# Nanobody replacements against a rhodanese-like protein

The target is a rhodanese-like domain-containing protein from Bdellovibrionota. The site is one face of a helix and the loops beside it.

Target sequence: MSNTMMTLKEFHDSHLKLGKNDVILDVRNPGEYQEAHIANALNIPVTEVGSHADELKKYDHVYIHCKRGGRAKTAFDILSGAGLNNLVCVHDAGMDVWIESGYQVVRG

Starting nanobody (VHH): QVQLVESGGGLVQAGGSLRLSCAASGYTFIFDLMGWYRQAPGKERELVAGIFLDVGVTYYADSVKGRFTISRDNAKNTVYLQMNSLKPEDTAVYYCAAFNFDDDGGYYWGQGTQVTVSS

Folding the sequences together gives this model.
């Protein structure tokens, strides 16, 4: 039970095998999310993520990603500081590389 | 070039107070986030407090809630950390951090200022 880091490649390789009580958390702004996002990802902008700490504690794992990794690390630090121990931070890249790599997205 | 300069650290007895300042200079852009991390010997750097500068939203680690307050000077690129009811466990080097959401270079860091809380 500890917070961990993973690369975007590791996340892509495993993201279709996540458990039913896992969540993919996109901490970008809503406009970025609407343009393209990972299927079933929950969007909570990084500026709001702290107010959702109690809700996010209830998942088995929270996989945090953003555009390039920086906001994901910020959200990871905020939630870790709020006592969450179920966090997985996608730290080295994000949706820019996801899209450039041709990985599947949803729009809207 | 961007520089973050911390001040206000020092030695204080348990129960005492300190006020840290961080001034940002050399800017060609506006930060989205400024805040404070700390690192004790042998430990990883950890979040203390931060503020999202546009919306004014603050956040705190549970370990400092109710004792520390982050604030900013609206006229300057400066943030403050008021640290009250200090405990020996708060002993660390305190680093100012700043971040721009569009920047892919990561966090900007200050040089750090030592805070030592004696029992």
């Amino acid at each position: 039970m500890s917070n961990t880091m993973m690369t975007l490649k590791e996340f892509h390789d495993s993201h279709l095998k996540l458990g039913k009580n896992d969540v993919i958390l996109d901490v970008r702004n809503p406009g970025e999310y609407q343009e393209a996002h990972i299927a079933n990802a929950l969007n909570i902008p990084v500026t709001e993520v702290g107010s959702h700490a109690d809700e996010l504690k209830k998942y088995d794992h929270v996989y945090i990603h953003c555009k390039r990794g920086g906001r994901a690390k910020t959200a990871f630090d905020i939630l870790s500081g709020a006592g969450l121990n179920n966090l997985v931070c996608v730290h080295d890249a994000g949706m820019d590389v996801w899209i450039e790599s041709g990985y599947q997205v949803v729009r809207g | 070039q961007v520089q973050l300069v911390e001040s206000g650290g020092g030695l204080v007895q348990a129960g005492g107070s300190l006020r840290l300042s961080c001034a940002a200079s050399g800017y060609t852009f506006i930060f989205d986030l400024m805040g404070w991390y700390r690192q004790a010997p042998g430990k990883e750097r950890e979040l203390v407090a931060g503020i999202f500068l546009d919306v004014g939203v603050t956040y705190y680690a549970d370990s400092v809630k109710g004792r520390f307050t982050i604030s900013r000077d609206n006229a300057k690129n400066t943030v403050y950390l008021q640290m009250n009811s200090l405990k020996p466990e708060d002993t660390a080097v305190y680093y100012c951090a700043a971040f721009n959401f569009d920047d892919d270079g990561g966090y900007y860091w200050g040089q750090g200022t030592q805070v030592t809380v004696s029992s």

All structures and effects on binding here are computed, not measured. Numbering runs sequentially along each chain, not by an antibody scheme.

The helical part of the site spans target Gly70 to Ala82, flanked by loops carrying Val46 to Glu48 and Arg68. Each step modifies the current lead, the best design so far, beginning with the starting nanobody.

## Step 1: F52V

Binder Phe52, in CDR2, rests against target Val46, Thr47, Thr74 and Ile78. With F52V, predicted binding drops sharply. Valine reaches only Thr47, suggesting that it is too small to bridge loop and helix.

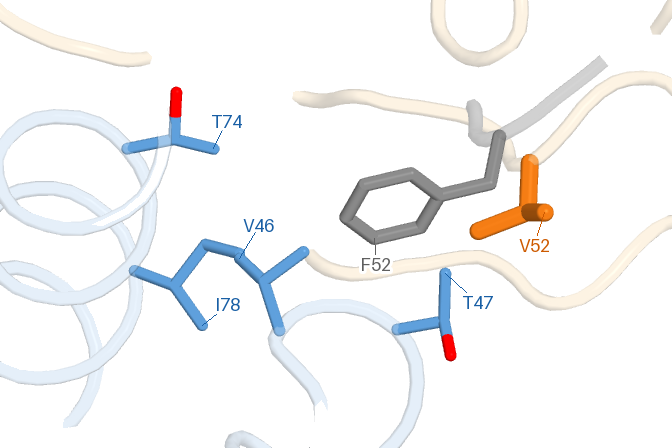
F52V beside target Val46, Thr47, Thr74 and Ile78, with the old side chain gray, the new one orange and target residues blue. Each close-up shows one of several predicted models, with close polar atoms joined by dashes; the text counts only contacts that most of the models share.

## Step 2: L33Y+D102W

Binder Leu33 (CDR1) grazes target Thr74, and binder Asp102 (CDR3) grazes target Arg68. Edited this way, the nanobody is expected to bind less strongly. Tyrosine settles against Thr74, while tryptophan finds no steady partner. The contacts do not explain the decline.

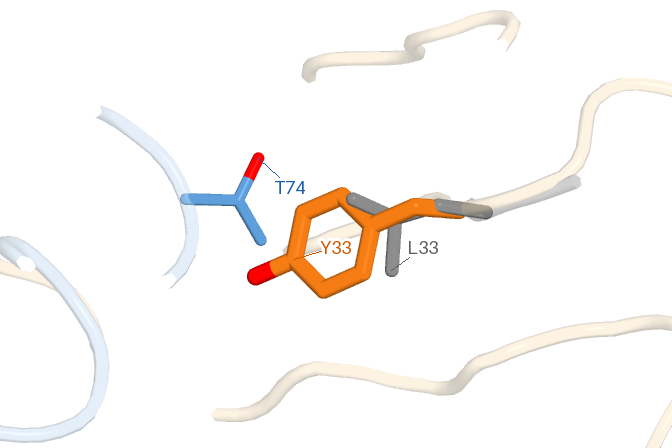
L33Y beside target Thr74.

## Step 3: F52Y+F99H+D104Y

Binder Phe52 bridges loop and helix. In CDR3, Phe99 touches target Gly70 and Asp104 forms a salt bridge with target Arg68. With these replacements, the modelled hold loosens greatly. Tyr52 hydrogen-bonds to the target's Val46 backbone but loses Ile78, His99 stays on Gly70, and Tyr104 meets Arg68 without a salt bridge. Any of the three could be responsible.

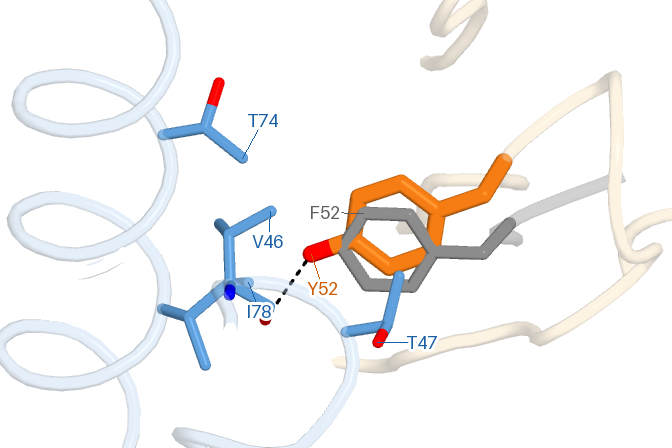
F52Y beside target Val46, Thr47, Thr74 and Ile78.

## Step 4: L33Q+F101T+Y107V

Binder Leu33 brushes target Thr74. In CDR3, Tyr107 hydrogen-bonds to that threonine and Phe101 lies against target Val46 and Arg71. This variant is predicted to be a far weaker binder than the current lead. No reliable binding pose emerges, perhaps because two large rings are lost together.

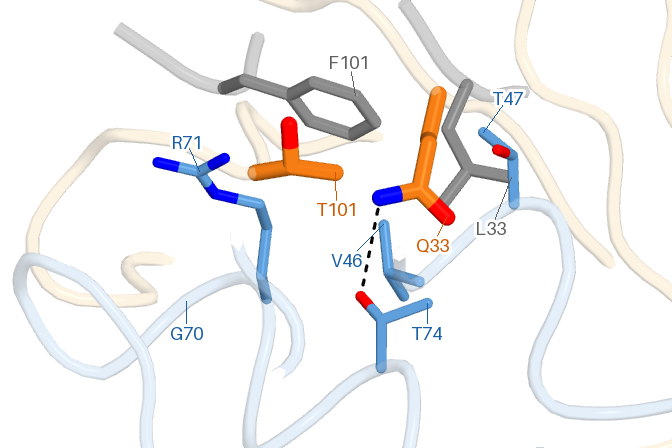
F101T and L33Q with target Val46, Thr47, Gly70, Arg71 and Thr74.

## Step 5: D104A

Binder Asp104 lies against target Arg68 in a salt bridge. With D104A, predicted binding goes up, and this variant becomes the current lead. Alanine hardly reaches Arg68, so contacts do not explain the gain. Possibly the salt bridge does not repay the cost of drawing aspartate out of water.

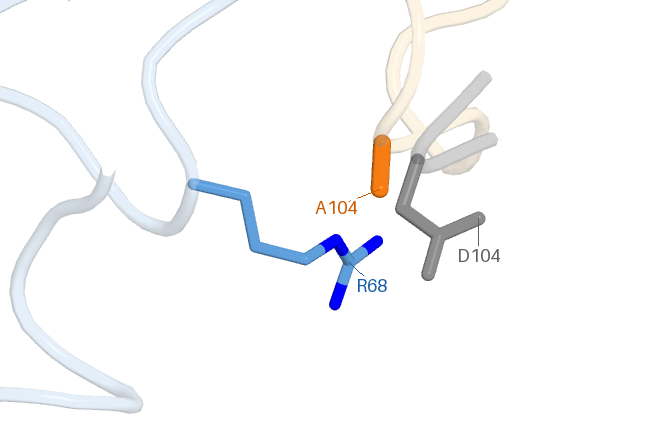
D104A beside target Arg68.

## Step 6: F52W+D102S+Y107L

In the current lead, Phe52 keeps its four partners, Asp102 makes a backbone hydrogen bond to target Arg68, and Tyr107 bonds to target Thr74. So edited, the nanobody is expected to bind much less strongly. Its placement is uncertain. Tryptophan may be too bulky here, but its effect is not isolated.

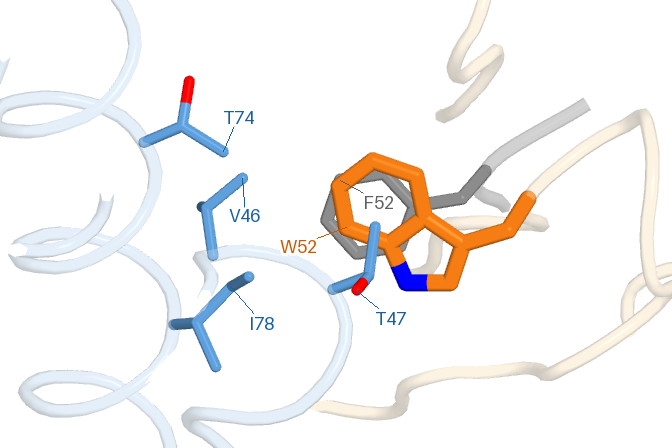
F52W beside target Val46, Thr47, Thr74 and Ile78.

## Step 7: V55I+F101L

Binder Val55 (CDR2) touches target Thr47, and binder Phe101 touches target Val46 and Arg71. With this pair, the computed hold loosens. Isoleucine keeps Thr47, but leucine retains only Arg71, and binder Leu33 loses its packing against target Thr74. Packing lost without compensation is a plausible cause.

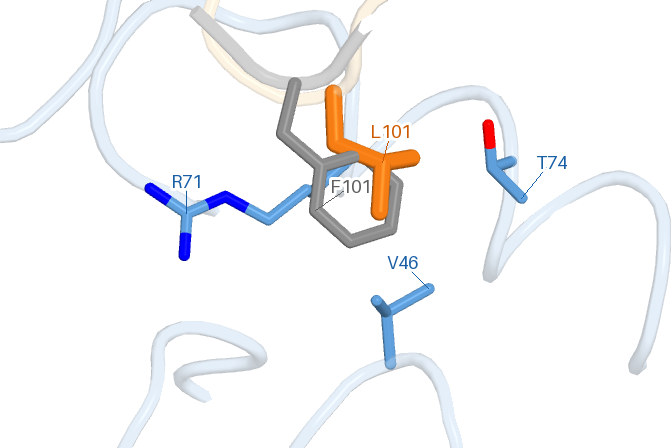
F101L beside target Val46, Arg71 and Thr74.

## Step 8: V55I

Binder Val55, against target Thr47, is now replaced alone. The V55I variant is about equal to the current lead in predicted binding and is not kept. Isoleucine makes the same contact, which points to F101L as the liability in step 7.

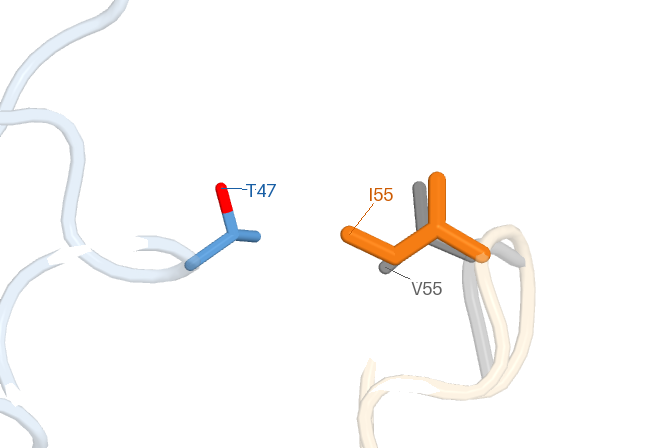
V55I beside target Thr47.

## Step 9: F52H+Y59S+D102T

Binder Phe52 and Tyr59, both in CDR2, share target Ile78, while the binder's Asp102 backbone bonds to target Arg68. Predicted binding falls steeply, and no dependable pose is found. Smaller, more polar side chains may cover the hydrophobic Ile78 poorly.

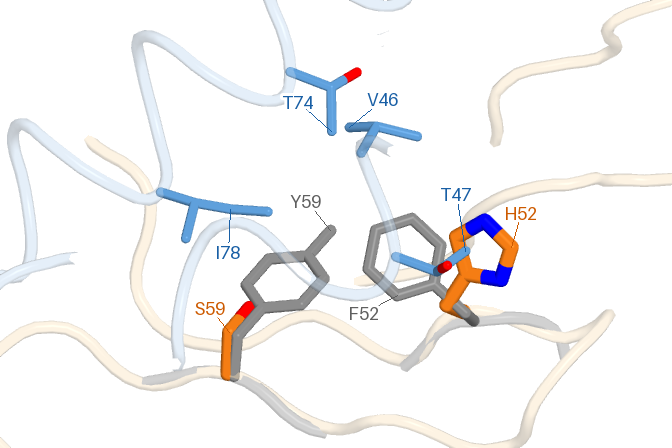
F52H and Y59S laid onto the earlier design's pose, with target Val46, Thr47, Thr74 and Ile78.

## Step 10: F101E+D102Y+A104L

Binder Phe101 contacts target Val46 and Arg71. Binder Asp102 bonds to target Arg68, which Ala104 only skims. After these replacements, the nanobody is expected to bind far less strongly. Glu101 gains a salt bridge with Arg71 and a backbone hydrogen bond to Arg68 but leaves Val46. Tyr102 makes only glancing contacts and Leu104 no steady ones. The new charge pair apparently cannot offset the combined losses.

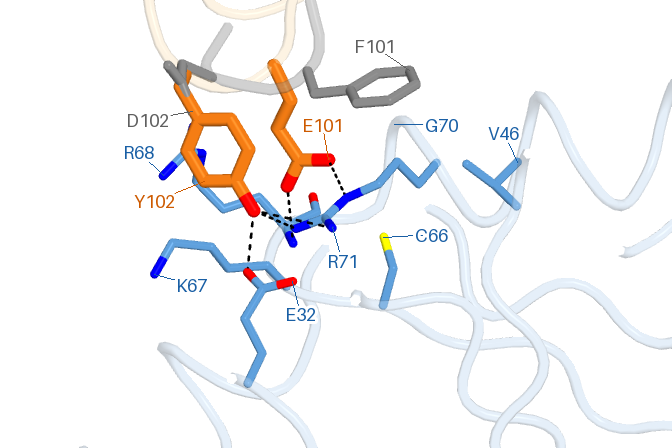
F101E and D102Y with target residues including Val46, Arg68 and Arg71.

## Step 11: F52S+D102W

Binder Phe52 spans loop and helix, and Asp102 bonds through its backbone to target Arg68. With both replaced, the modelled hold loosens greatly. The variant cannot be placed with confidence. Serine probably leaves the hydrophobic patch uncovered, though the tryptophan may also contribute.

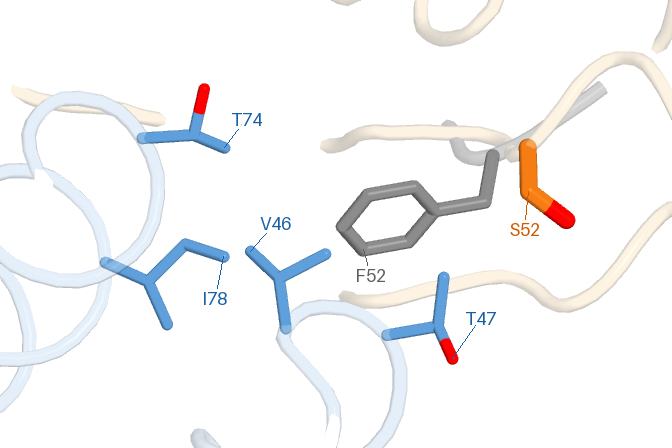
F52S beside target Val46, Thr47, Thr74 and Ile78.

## Step 12: F101V+D102E+Y107D

Binder Phe101 touches target Val46 and Arg71, while binder Asp102 and Tyr107 bond to target Arg68 and Thr74, respectively. This variant is predicted to be much weaker than the current lead, and its pose is unresolved. Valine may be too short, and an aspartate at 107 may repel target Asp77.

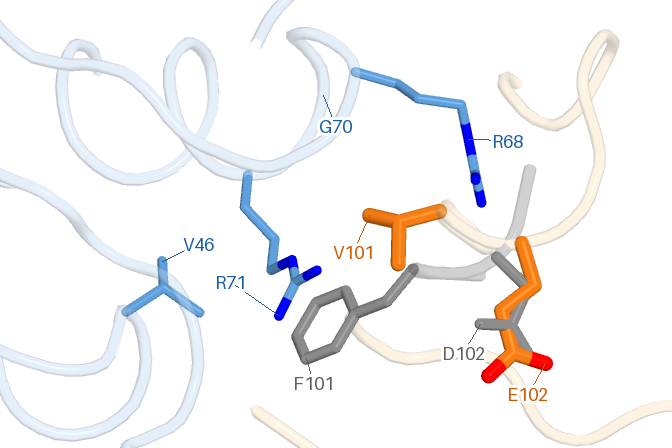
F101V and D102E laid onto the earlier design's pose, with target Val46, Arg68, Gly70 and Arg71.

## Step 13: F99D+Y107R

Binder Phe99 covers target Gly70 and Arg71, and binder Tyr107 hydrogen-bonds to target Thr74. Here, predicted binding goes down. Asp99 bonds to Thr74, and Arg107 forms a salt bridge with target Asp77. Trading a ring against the helix for a charged group may cost more than these bonds return.

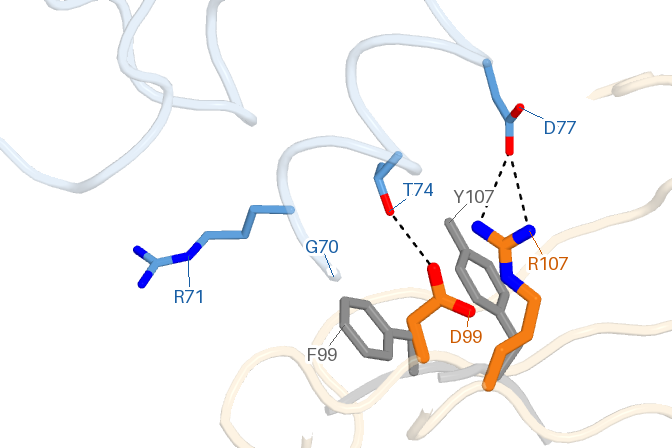
F99D and Y107R with target Gly70, Arg71, Thr74 and Asp77.

## Step 14: F52V+V57I

Binder Phe52 sits on its four-residue patch, and Val57, also in CDR2, just reaches target Thr47. Edited at both, the nanobody is expected to bind much less strongly. No trustworthy pose results. Step 1 suggests that F52V is enough to account for the loss.

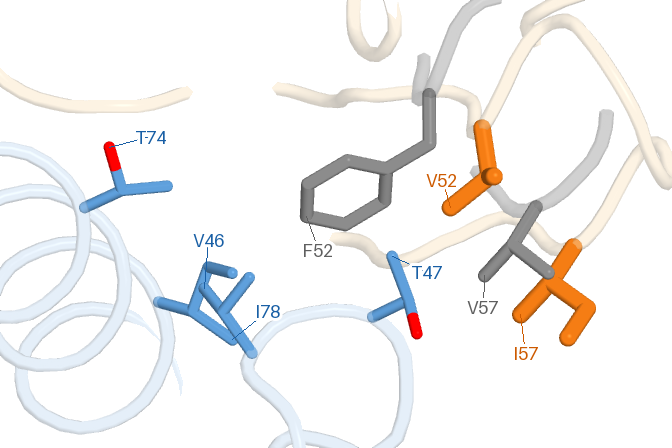
F52V and V57I with target Val46, Thr47, Thr74 and Ile78.

## Step 15: F101K+A104V+Y107W

On the binder, Phe101 meets target Val46 and Arg71, Ala104 grazes target Arg68, and Tyr107 bonds to target Thr74. With these replacements, the computed hold loosens markedly. Lys101 touches only Arg71, Val104 has no steady partner, and Trp107 leans on Thr74 without a hydrogen bond. The lost interactions and the like charges of lysine and arginine may all contribute.

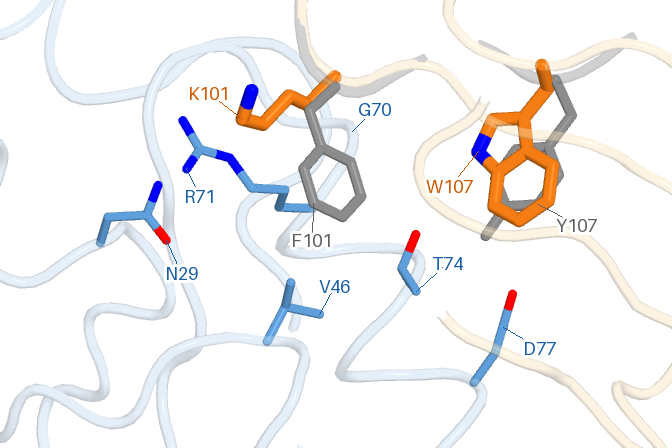
F101K and Y107W with target residues including Val46, Arg71, Thr74 and Asp77.

## Step 16: F101L+Y107R

Binder Phe101 rests on target Val46 and Arg71, and binder Tyr107 bonds to target Thr74. This variant is predicted to be a stronger binder than the current lead and takes its place.

Leu101 lies against target Arg71 and Thr74. Arg107 forms a salt bridge with target Asp77 and runs alongside target Lys73 despite their like charges. The binder's Ala104 backbone also bonds to Lys73, while binder Leu47 and Phe99 lose contact with target Asp77 and Gly70, respectively.

Because F101L appears harmful in step 7, arginine's pairing with Asp77 is the likelier source of the gain, perhaps masked by F99D in step 13. Y107R is never tested alone, however, so the two replacements may depend on each other.

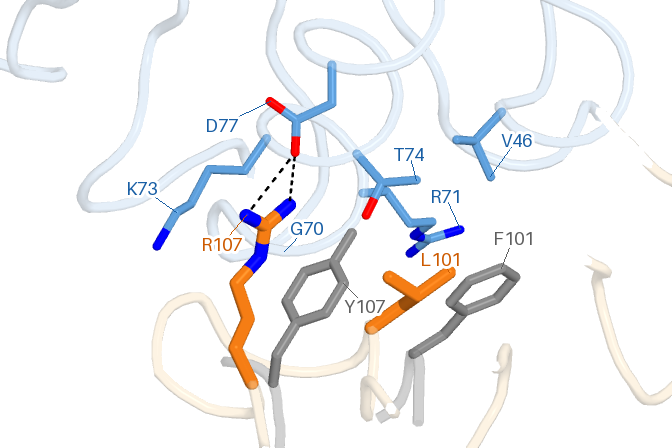
F101L and Y107R with target Val46, Gly70, Arg71, Lys73, Thr74 and Asp77.

## Step 17: V55I+V57K+G105N

Binder Val55 touches target Thr47, Val57 only brushes it, and Gly105 in CDR3 has no steady target contact. With these replacements, the modelled hold tightens, and all three are carried forward.

Lys57 hydrogen-bonds to the target's Thr47 backbone and forms a salt bridge with target Glu48. Ile55 stays on Thr47, and Asn105 finds no lasting partner. Elsewhere on the binder, Leu47 regains target Asp77, Arg107 bonds to the target's Lys73 backbone, and Leu101 leaves target Thr74. Lysine's reach and charge plausibly explain the gain, since V55I alone changes little, but an indirect effect of G105N cannot be excluded.

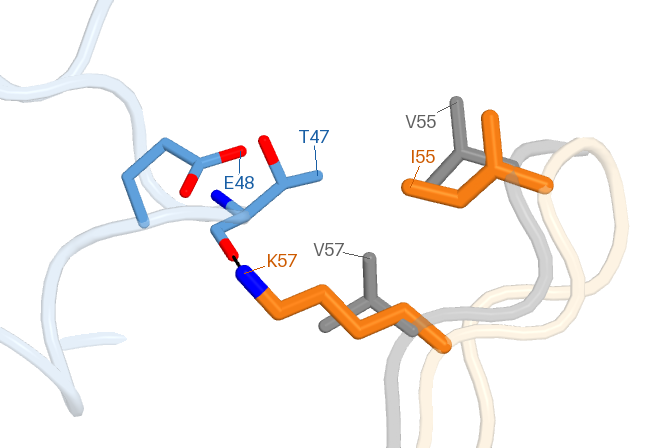
V57K and V55I beside target Thr47 and Glu48.

## The resulting design: V55I+V57K+F101L+D104A+G105N+Y107R

The best design overall combines steps 5, 16 and 17, and is predicted to bind far more strongly than the starting nanobody, with a confidently modelled interface.

Final sequence: QVQLVESGGGLVQAGGSLRLSCAASGYTFIFDLMGWYRQAPGKERELVAGIFLDIGKTYYADSVKGRFTISRDNAKNTVYLQMNSLKPEDTAVYYCAAFNLDDANGRYWGQGTQVTVSS

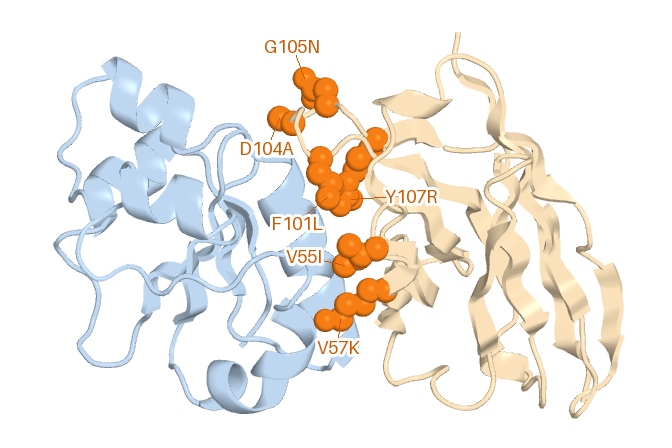
The whole final complex, with the target pale blue, the binder pale orange and side chains that differ from the start as orange spheres.

## What this target wants from a binder

The predictions favor a hydrophobic center with complementary charges around it. Binder Phe52 covers target Val46 and Thr47, and every variant that replaces it fares far worse, although only valine is tested alone. Binder Tyr37, Leu47 and Tyr59 cover target Asp77 and Ile78, and binder Asp62 meets target Gly81 and Ala82. Of these four, the three framework residues (37, 47 and 62) are never varied.

Around that center, the favored designs carry long, positive side chains: Lys57 facing target Glu48 and Arg107 facing target Asp77. Binder position 55 accepts valine or isoleucine, and 104 does better with alanine than aspartate. Position 101 suits a sizeable hydrophobic residue, either phenylalanine or, together with Arg107, leucine.

The predictions discourage short or charged residues at 101 and replacing Phe99 or Asp102, though this evidence comes from combined replacements. A salt bridge is not a benefit in itself: designs pairing a binder acid with target Arg68 or Arg71 show no predicted advantage.